The target is the energy transducer TonB from Parashewanella hymeniacidonis.

Target sequence: MPINAAGKFNQYWITEKDQQNTILTLKQRNLLQKHSVKVVATYLVDSNGNVYDVKITESNGEGLFAEKVKLSLQRRVYKPAKTNPNRQPVYNRSQAEFAINKK

Starting nanobody, numbered sequentially rather than by an antibody scheme: QVQLQESGGGLVQAGGSLRLSCAASRSFSRLVSRNWYRQPPGMQRELVATIYNDDTTEYADSVKGRFTISRDRARNTVYLQMNSLKPEDTGVYYCNALVFISRNFRFEEYWGQGTQVTVSS

In silico complex, binder last:
């Protein structure tokens, strides 16, 4: 039965593979010129370290970044932490931030 | 510190053509795209055309079919071929490069100084 990680996610799972899509569409770039975009998601990590049940719970991105965050999380793979020998499935909350740094 | 320099702007009659160039002082690591923006008189700067690192392209609706972005990788130079020019295309054209800084989707921009394009009726 999955449990809530309650801020202790790294005691259960450690990132093994993380793919990043660096392409930004015209609309995405226009928005990032105005402000950074924060996207908050919740998701399940199963006993094999795979991600399921991705839900976007907060965003100031006008919906432009939700798919990118969902795909990034769905493709992520975790391995069990040393403190998780039984491969306990957990729910996690994470935040992605998109920004163009101005020099 | 990469520098971008535009050239090729000027005065042209409506219906005419211009080719803008944007030379970079060196290549970019982790390039996302090379881009052209324009700022019409009294208006905000707007994105016109993009060429991604894999050479796919994307255009603003107002210029599709008339403008073509391309690049010469060996010379670190990007071009904007502007055909069928209209008075509405008048403005300062800026080249831009978007670079990926790893972790948490961070990006960095580099800007040129701009080149004036004026299309007379």
């Amino acid at each position: 039965m999955p449990i809530n990680a309650a801020g202790k996610f790294n005691q259960y799972w450690i990132t093994e593979k993380d793919q990043q899509n660096t392409i930004l569409t015209l609309k995405q770039r226009n928005l990032l010129q105005k402000h950074s975009v924060k996207v908050v998601a919740t998701y399940l990590v199963d006993s094999n370290g795979n991600v399921y049940d991705v839900k976007i719970t907060e965003s100031n991105g006008e919906g432009l970044f939700a798919e990118k965050v969902k795909l990034s999380l769905q493709r992520r793979v975790y391995k069990p932490a040393k403190t998780n020998p039984n491969r306990q499935p957990v729910y996690n909350r994470s935040q992605a931030e998109f920004a163009i740094n101005k020099k | 510190q990469v520098q971008l320099q535009e050239s090729g702007g000027g005065l042209v009659q409506a219906g005419g053509s211009l080719r803008l160039s944007c030379a970079a002082s060196r290549s970019f690591s982790r390039l996302v795209s090379r881009n052209w923006y324009r700022q019409p008189p009294g208006m905000q700067r707007e994105l016109v055309a993009t060429i991604y690192n894999d050479d796919t392209t994307e255009y603003a609706d107002s210029v599709k079919g008339r403008f073509t972005i391309s690049r010469d990788r060996a010379r670190n130079t990007v071009y904007l071929q502007m055909n069928s020019l209209k008075p509405e295309d008048t403005g300062v054209y800026y080249c831009n490069a978007l670079v990926f800084i790893s972790r948490n989707f961070r990006f960095e921009e580099y800007w040129g100084q701009g080149t004036q394009v004026t299309v007379s009726s």

All the structures and binding effects we discuss come from computation, and none has been measured.

## Position 109

We begin with p.Glu109Lys, in the nanobody's CDR3. Glu109 hydrogen-bonds to Gln33 in a target helix and rests against Ile100 in a target strand.

The variant is predicted to bind far more weakly, so the starting design remains the parent, our best design so far. No reliable bound arrangement emerges, which leaves no new contacts to inspect. Plausibly, a positive charge is unwelcome near the target's Arg29 and Lys102.

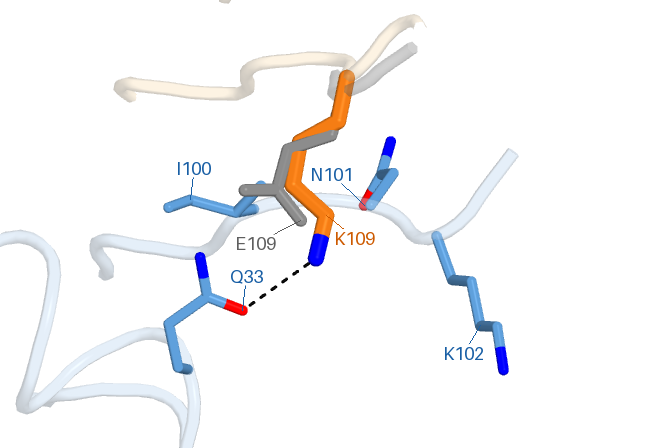
The p.Glu109Lys change near target Gln33, Ile100, Asn101 and Lys102, with the old side chain gray, the new one orange and target residues blue. Dashes in these pictures mark polar contacts in a single prediction; the text follows the consensus of the predictions, so the two can differ.

## Position 105

Next is p.Phe105Trp, also in CDR3. Phe105 lies against the target's Gln20, Ala96 and Phe98, and its backbone hydrogen-bonds to that of Ala99.

Predicted affinity rises, and this variant becomes the parent. Tryptophan keeps Gln20, Phe98 and the backbone bond, and trades Ala96 for Lys68 in a target helix. Nearby, the binder's Leu98 and Phe107 gain contacts with target Leu24 and Thr22, respectively. The larger ring probably spans the space between loop, strand and helix more fully.

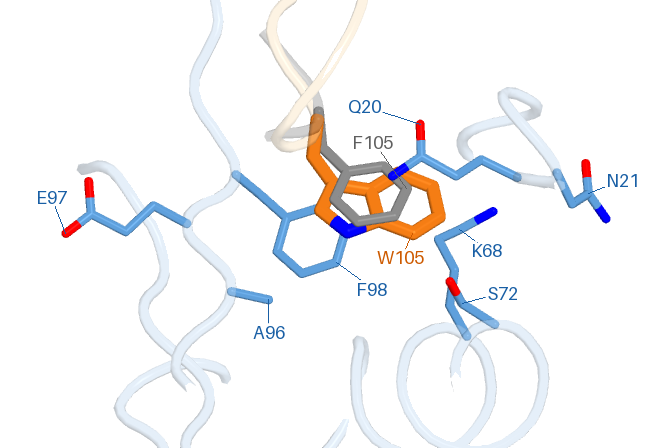
The p.Phe105Trp change among target residues including Gln20, Lys68, Ala96 and Phe98.

## Position 108

With p.Glu108Ala, we change a CDR3 glutamate that leans on the target's Lys103 and forms a salt bridge with it.

Predicted binding is essentially unchanged, and the parent stays. Alanine only grazes target Ile100 and Asn101, and the binder's Glu58 loses a hydrogen bond to the backbone of target Leu26. The salt bridge seems to be worth little, as is common when water competes for both charges.

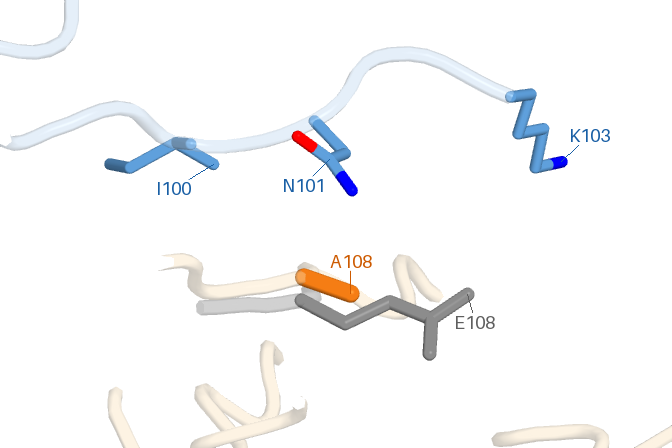
The p.Glu108Ala change beside target Ile100, Asn101 and Lys103.

## Position 101

The change p.Ile101Leu concerns a CDR3 residue that just brushes the target's Asn101.

Predicted affinity holds level, so we keep the parent. Leucine makes the same faint contact, while the binder's Phe107 slips off target Thr22. Side-chain branching probably matters little at this edge of the interface.

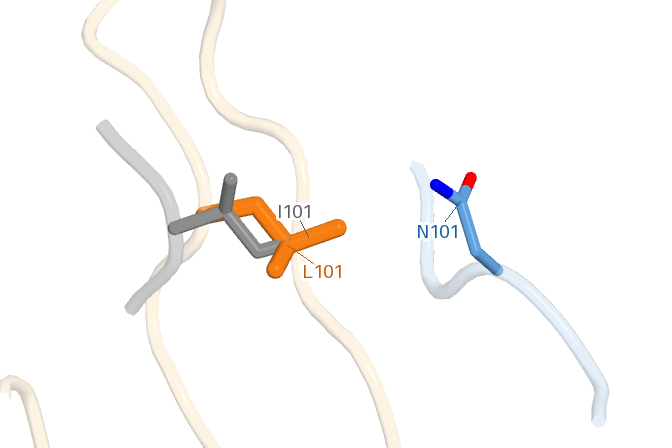
The p.Ile101Leu change next to target Asn101.

## Position 53

In CDR2 we have p.Asn53Ile, where the asparagine has no lasting contact with the target.

The variant is predicted to bind about as tightly as the parent and is set aside. Isoleucine finds no partner either, and the binder's Thr50 loses its packing against target Arg29. A hydrophobic side chain presumably adds nothing without a surface to cover.

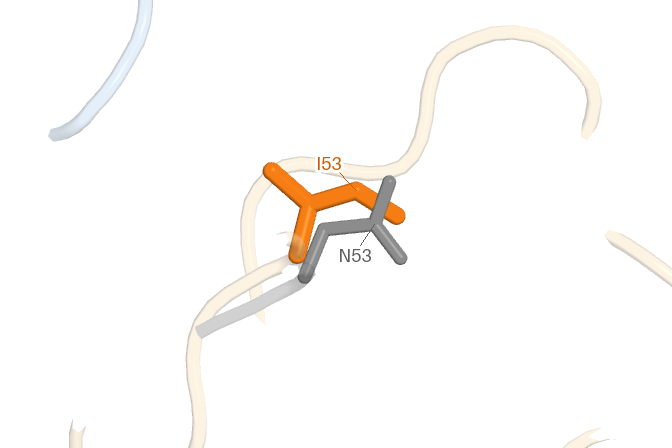
The p.Asn53Ile change, with no target residue near enough to draw.

## Position 100

Back in CDR3, p.Phe100Val replaces a ring that rests on Thr22 in a target loop.

Predicted binding stays much the same, as does the parent. Valine still reaches Thr22, and the binder's Trp105 adds a contact with target Val69 and a hydrogen bond to the backbone of Asn21. A small hydrophobic group appears to be enough here.

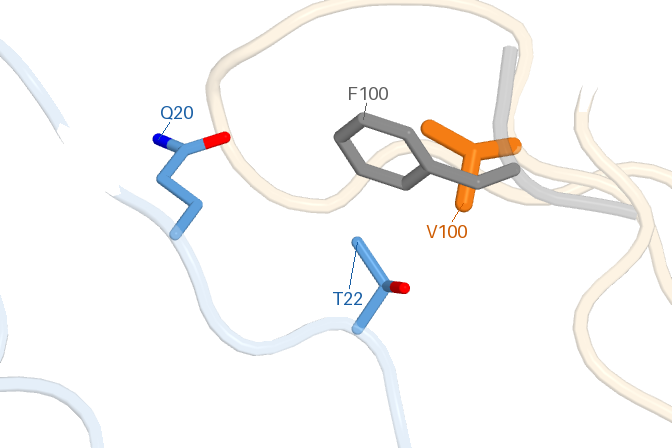
The p.Phe100Val change near target Gln20 and Thr22.

## Position 105 again

Now consider p.Trp105Leu. The parent's tryptophan touches target Gln20, Lys68 and Phe98, and pairs with Ala99 through its backbone.

This change is predicted to weaken binding, and tryptophan stays. Leucine retains Gln20, Phe98 and the backbone bond, but lies along the target strand at Ala96 and Glu97 and gives up Lys68. Like phenylalanine, it misses the helix, which suggests that this site rewards a broad ring with a long reach.

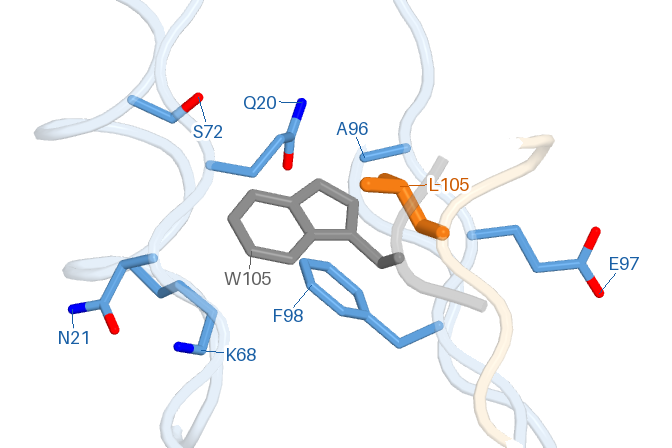
The p.Trp105Leu change among target residues including Gln20, Lys68, Ala96, Glu97 and Phe98.

## Position 33

We move to CDR1 with p.Ser33Tyr. This serine hydrogen-bonds to the target's Arg29.

Predicted affinity falls, and the parent is retained. Tyrosine both bonds to Arg29 and lies against it, and the binder's Glu109 gains backbone bonds to target Asn101 and Lys103. However, the binder's Leu47 loses target Leu26, Thr50 loses its packing against Arg29, and Tyr52 loses its bond to the Leu24 backbone. The ring probably crowds its neighbors away from the target.

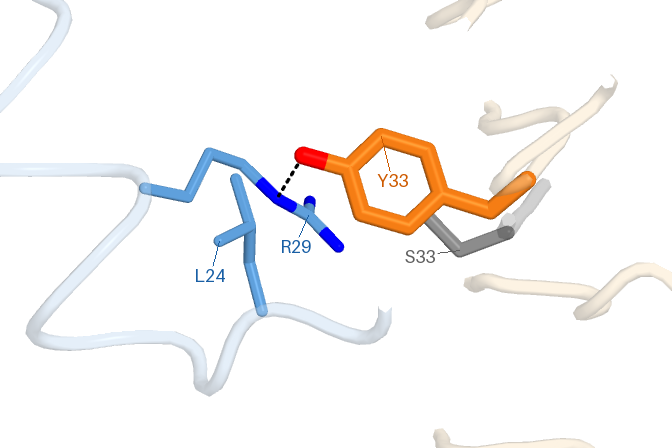
The p.Ser33Tyr change beside target Leu24 and Arg29.

## Position 35

Also in CDR1, p.Asn35Met replaces another hydrogen-bond partner of target Arg29.

There is no clear shift in predicted affinity, so asparagine stays. Methionine lies against Arg29, which lets go of the binder's Ser33 and Thr50. The arginine instead hydrogen-bonds to the binder's Tyr37 and Asn96 and forms a salt bridge with Glu109. This flexible side chain seems to exchange one polar network for a comparable one.

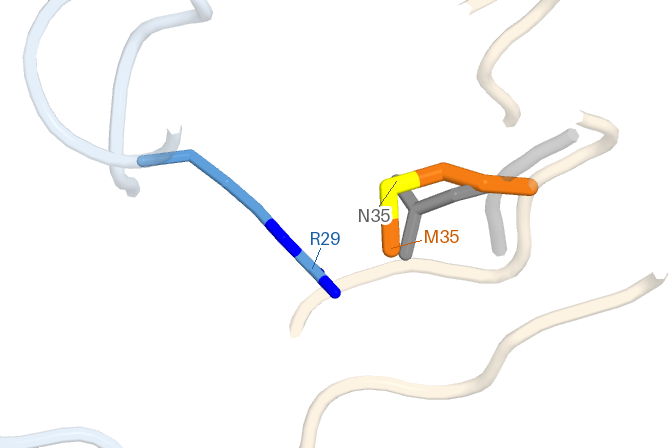
The p.Asn35Met change next to target Arg29.

## Position 106

Our next variant is p.Arg106Phe, in CDR3. Arg106 forms a salt bridge with Glu97 and covers Ala99, both in the target strand.

Predicted binding is much weaker, and we stay with the parent. The variant has no dependable model of the complex, so the cause is uncertain. A rigid aromatic ring may sit poorly here, and the result does not establish that the salt bridge is essential.

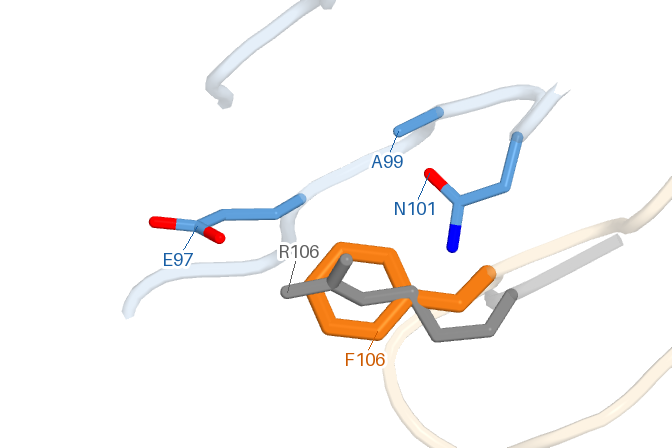
The p.Arg106Phe change near target Glu97, Ala99 and Asn101.

## Positions 52, 59 and 106

This variant is p.Tyr52Arg + p.Tyr59Trp + p.Arg106Tyr. In CDR2, Tyr52 touches target Ile23 and Leu24 and bonds to the Leu24 backbone, while Tyr59 skims Leu26. Arg106 engages target Glu97 and Ala99.

The combination is predicted to bind more weakly and is dropped. Arg52 keeps only Ile23, and Trp59 still just skims Leu26. Tyr106 lies against Glu97 and Ala99, with a hydrogen bond in place of the salt bridge. An aromatic ring at 106 may again be unfavorable, but we cannot assign the loss to any single change.

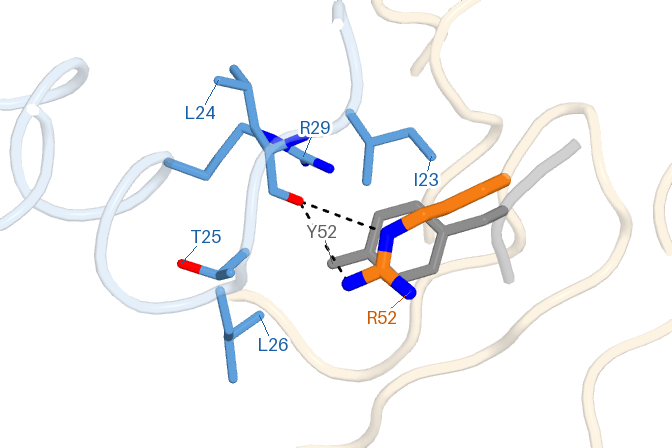
The p.Tyr52Arg change near target Ile23, Leu24, Thr25, Leu26 and Arg29.

## Positions 50, 59 and 108

Here we have p.Thr50Leu + p.Tyr59Arg + p.Glu108Gly. Thr50, in CDR2, touches and hydrogen-bonds to target Arg29. Tyr59 lightly contacts target Leu26, and Glu108 pairs with Lys103.

Together they leave predicted binding about where it was, and the parent stands. Leu50 shifts to Leu26, Arg59 remains marginal, and Gly108 has no persistent contact. The new hydrophobic contact may offset the lost polar ones, and the Lys103 salt bridge again looks dispensable.

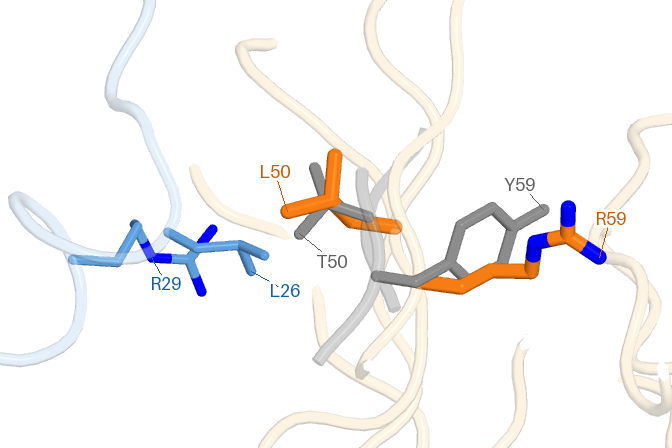
The p.Thr50Leu and p.Tyr59Arg changes near target Leu26 and Arg29.

## Position 53 again

With p.Asn53Asp, we return to the CDR2 asparagine that has no stable target partner.

Predicted affinity is about the same, and the change is not kept. Aspartate also stays clear of the target, while the binder's Phe107 loses target Thr22. This position seems too remote for either charge or hydrophobicity to matter.

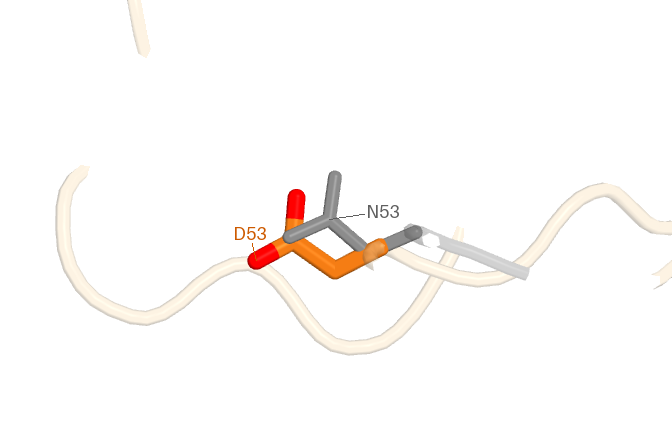
The p.Asn53Asp change, with no target residue close enough to show.

## Position 33 again

The change p.Ser33Leu revisits the CDR1 serine that hydrogen-bonds to target Arg29.

The variant is predicted to bind more weakly, so serine stays. Leucine touches Arg29 but cannot hydrogen-bond through its side chain. The binder's Thr50 loses its hold on Arg29, and Tyr52 loses its bond to the target's Leu24 backbone. Since tyrosine bonds to Arg29 yet disturbs the same neighbors, bulk is the likely shared problem.

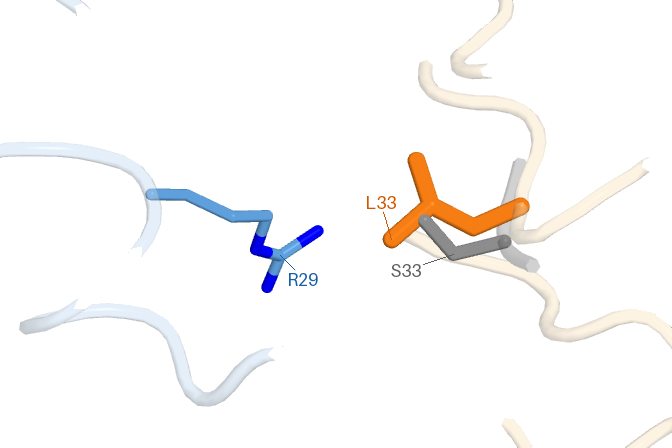
The p.Ser33Leu change beside target Arg29.

## Position 110

At the end of CDR3, p.Tyr110Leu replaces a ring in glancing contact with target Lys103.

Predicted binding is neither stronger nor weaker, and the parent carries on. Leucine makes no consistent contact, which suggests that the ring contributes little in this parent.

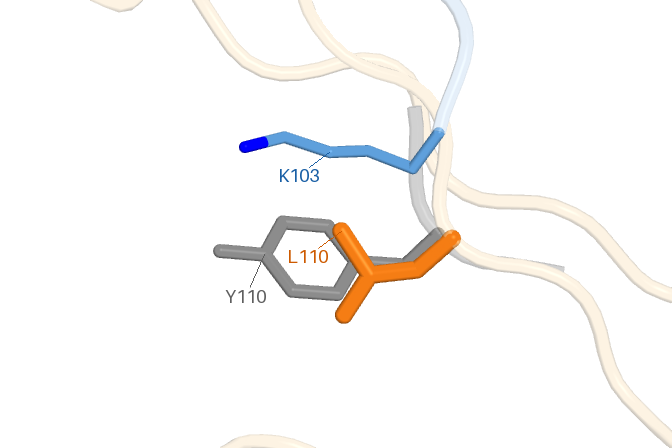
The p.Tyr110Leu change near target Lys103.

## Positions 52, 106 and 107

Now we take p.Tyr52His + p.Arg106Leu + p.Phe107Tyr. Tyr52 contacts target Ile23 and Leu24, including the backbone bond, and Arg106 engages Glu97 and Ala99. Phe107, in CDR3, nestles among target Thr22, Leu24 and Ile100, while its backbone pairs with Ala99 and Asn101.

This variant is predicted to bind far more tightly and becomes the parent. His52 keeps only Ile23, and Leu106 lies against Ala99 and Asn101 with no salt bridge. Tyr107 preserves the phenylalanine's contacts and adds a hydrogen bond to the Thr22 backbone. The binder's Val32 and Asp54 now reach target Ile23, and Arg103 bonds to the backbone of target Asp18.

The target loop seems to be held more closely, though this variant alone cannot apportion the credit. It does show that the Glu97 salt bridge is dispensable in this combination.

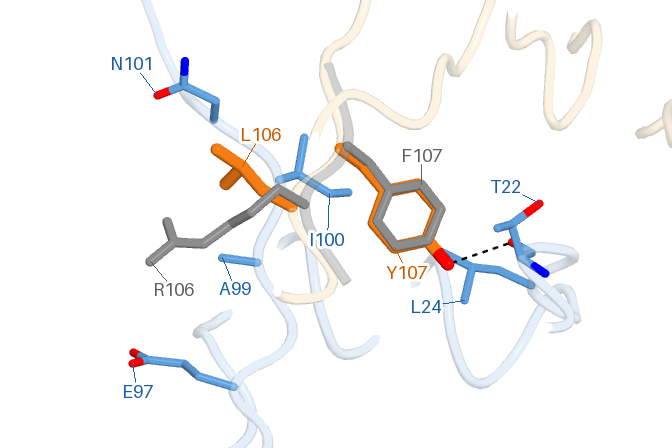
The p.Phe107Tyr and p.Arg106Leu changes among target Thr22, Leu24, Glu97, Ala99, Ile100 and Asn101.

## Position 107

The reversal p.Tyr107Phe removes only a hydroxyl group. Tyr107 bonds to the target's Thr22 backbone, touches Thr22, Leu24 and Ile100, and pairs with the strand.

Predicted affinity falls, so we keep tyrosine. Phenylalanine retains Leu24, Ile100 and the strand pairing but loses Thr22 altogether. The binder's Val32 also loses target Ile23, although Trp105 gains Asn21. This isolates a contribution from the hydroxyl, which probably anchors the target loop. The separate effects of His52 and Leu106 remain unknown.

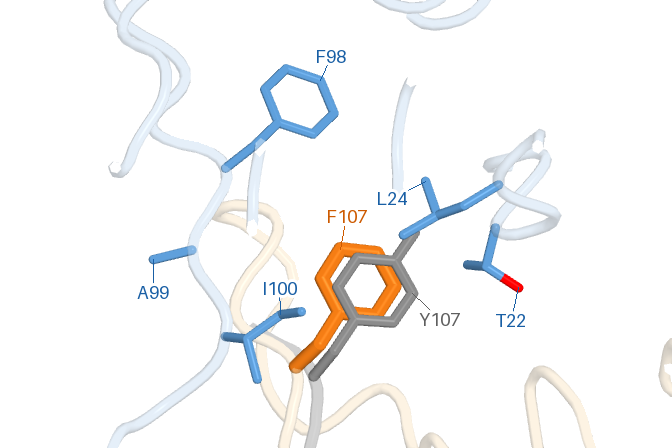
The p.Tyr107Phe change among target Thr22, Leu24, Phe98, Ala99 and Ile100.

## Position 96

At the base of CDR3 is p.Asn96Thr. In the parent, this asparagine has no sustained contact with the target.

The change is predicted to strengthen binding and is carried forward. Threonine itself only brushes target Arg29. The binder's Glu109 gains backbone bonds to target Asn101 and Lys103 but loses its packing against Ile100. The binder's Val32 and Leu106 lose target Ile23 and Asn101, respectively, and framework Arg45 comes near the like-charged target Lys102.

These mixed contacts do not clearly explain the gain. Threonine favors strand conformations, so it may help position CDR3 along the target strand.

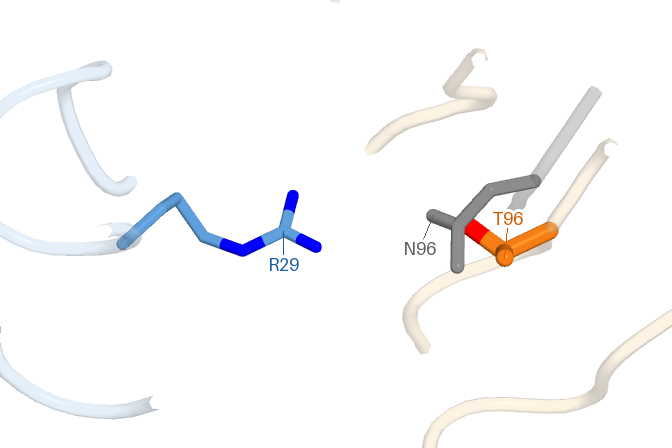
The p.Asn96Thr change near target Arg29.

## What this target wants

The best design overall carries p.Tyr52His + p.Asn96Thr + p.Phe105Trp + p.Arg106Leu + p.Phe107Tyr. It is predicted to bind far more tightly than the starting nanobody, with a confidently modelled interface.

Final sequence: QVQLQESGGGLVQAGGSLRLSCAASRSFSRLVSRNWYRQPPGMQRELVATIHNDDTTEYADSVKGRFTISRDRARNTVYLQMNSLKPEDTGVYYCTALVFISRNWLYEEYWGQGTQVTVSS

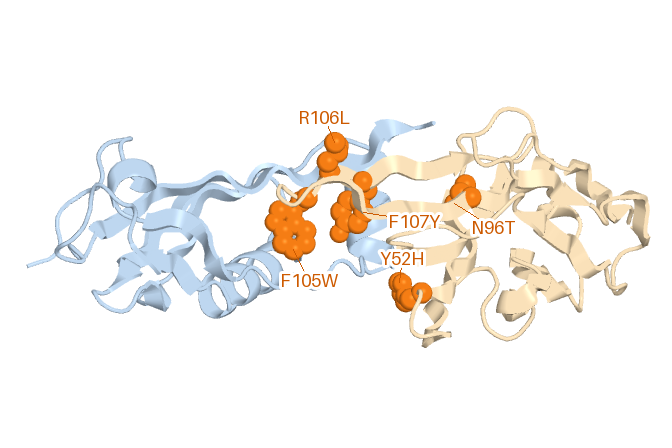
The whole final complex, with the target pale blue, the binder pale orange and the side chains that differ from the start as orange spheres.

The predictions favor a CDR3 that pairs its backbone with the target from Ala99 to Lys103, through binder positions 105, 107 and 109. They favor tryptophan at 105, reaching from target Gln20 and Phe98 to the Lys68 helix. At 107 they favor tyrosine, with its ring against target Leu24 and Ile100 and its hydroxyl on the Thr22 backbone. Threonine is preferred to asparagine at 96, while His52 and Leu106 are supported only as part of a combination.

Around target Arg29, the models favor a small polar residue at binder position 33 and glutamate at 109, which forms a salt bridge with that arginine in the final design. Binder positions 35, 53, 100, 101, 108 and 110 tolerate the changes tried, with no predicted gain. The predictions argue against bulk at 33, a smaller side chain at 105, phenylalanine and perhaps other aromatic rings at 106, losing the hydroxyl at 107, and a positive charge at 109.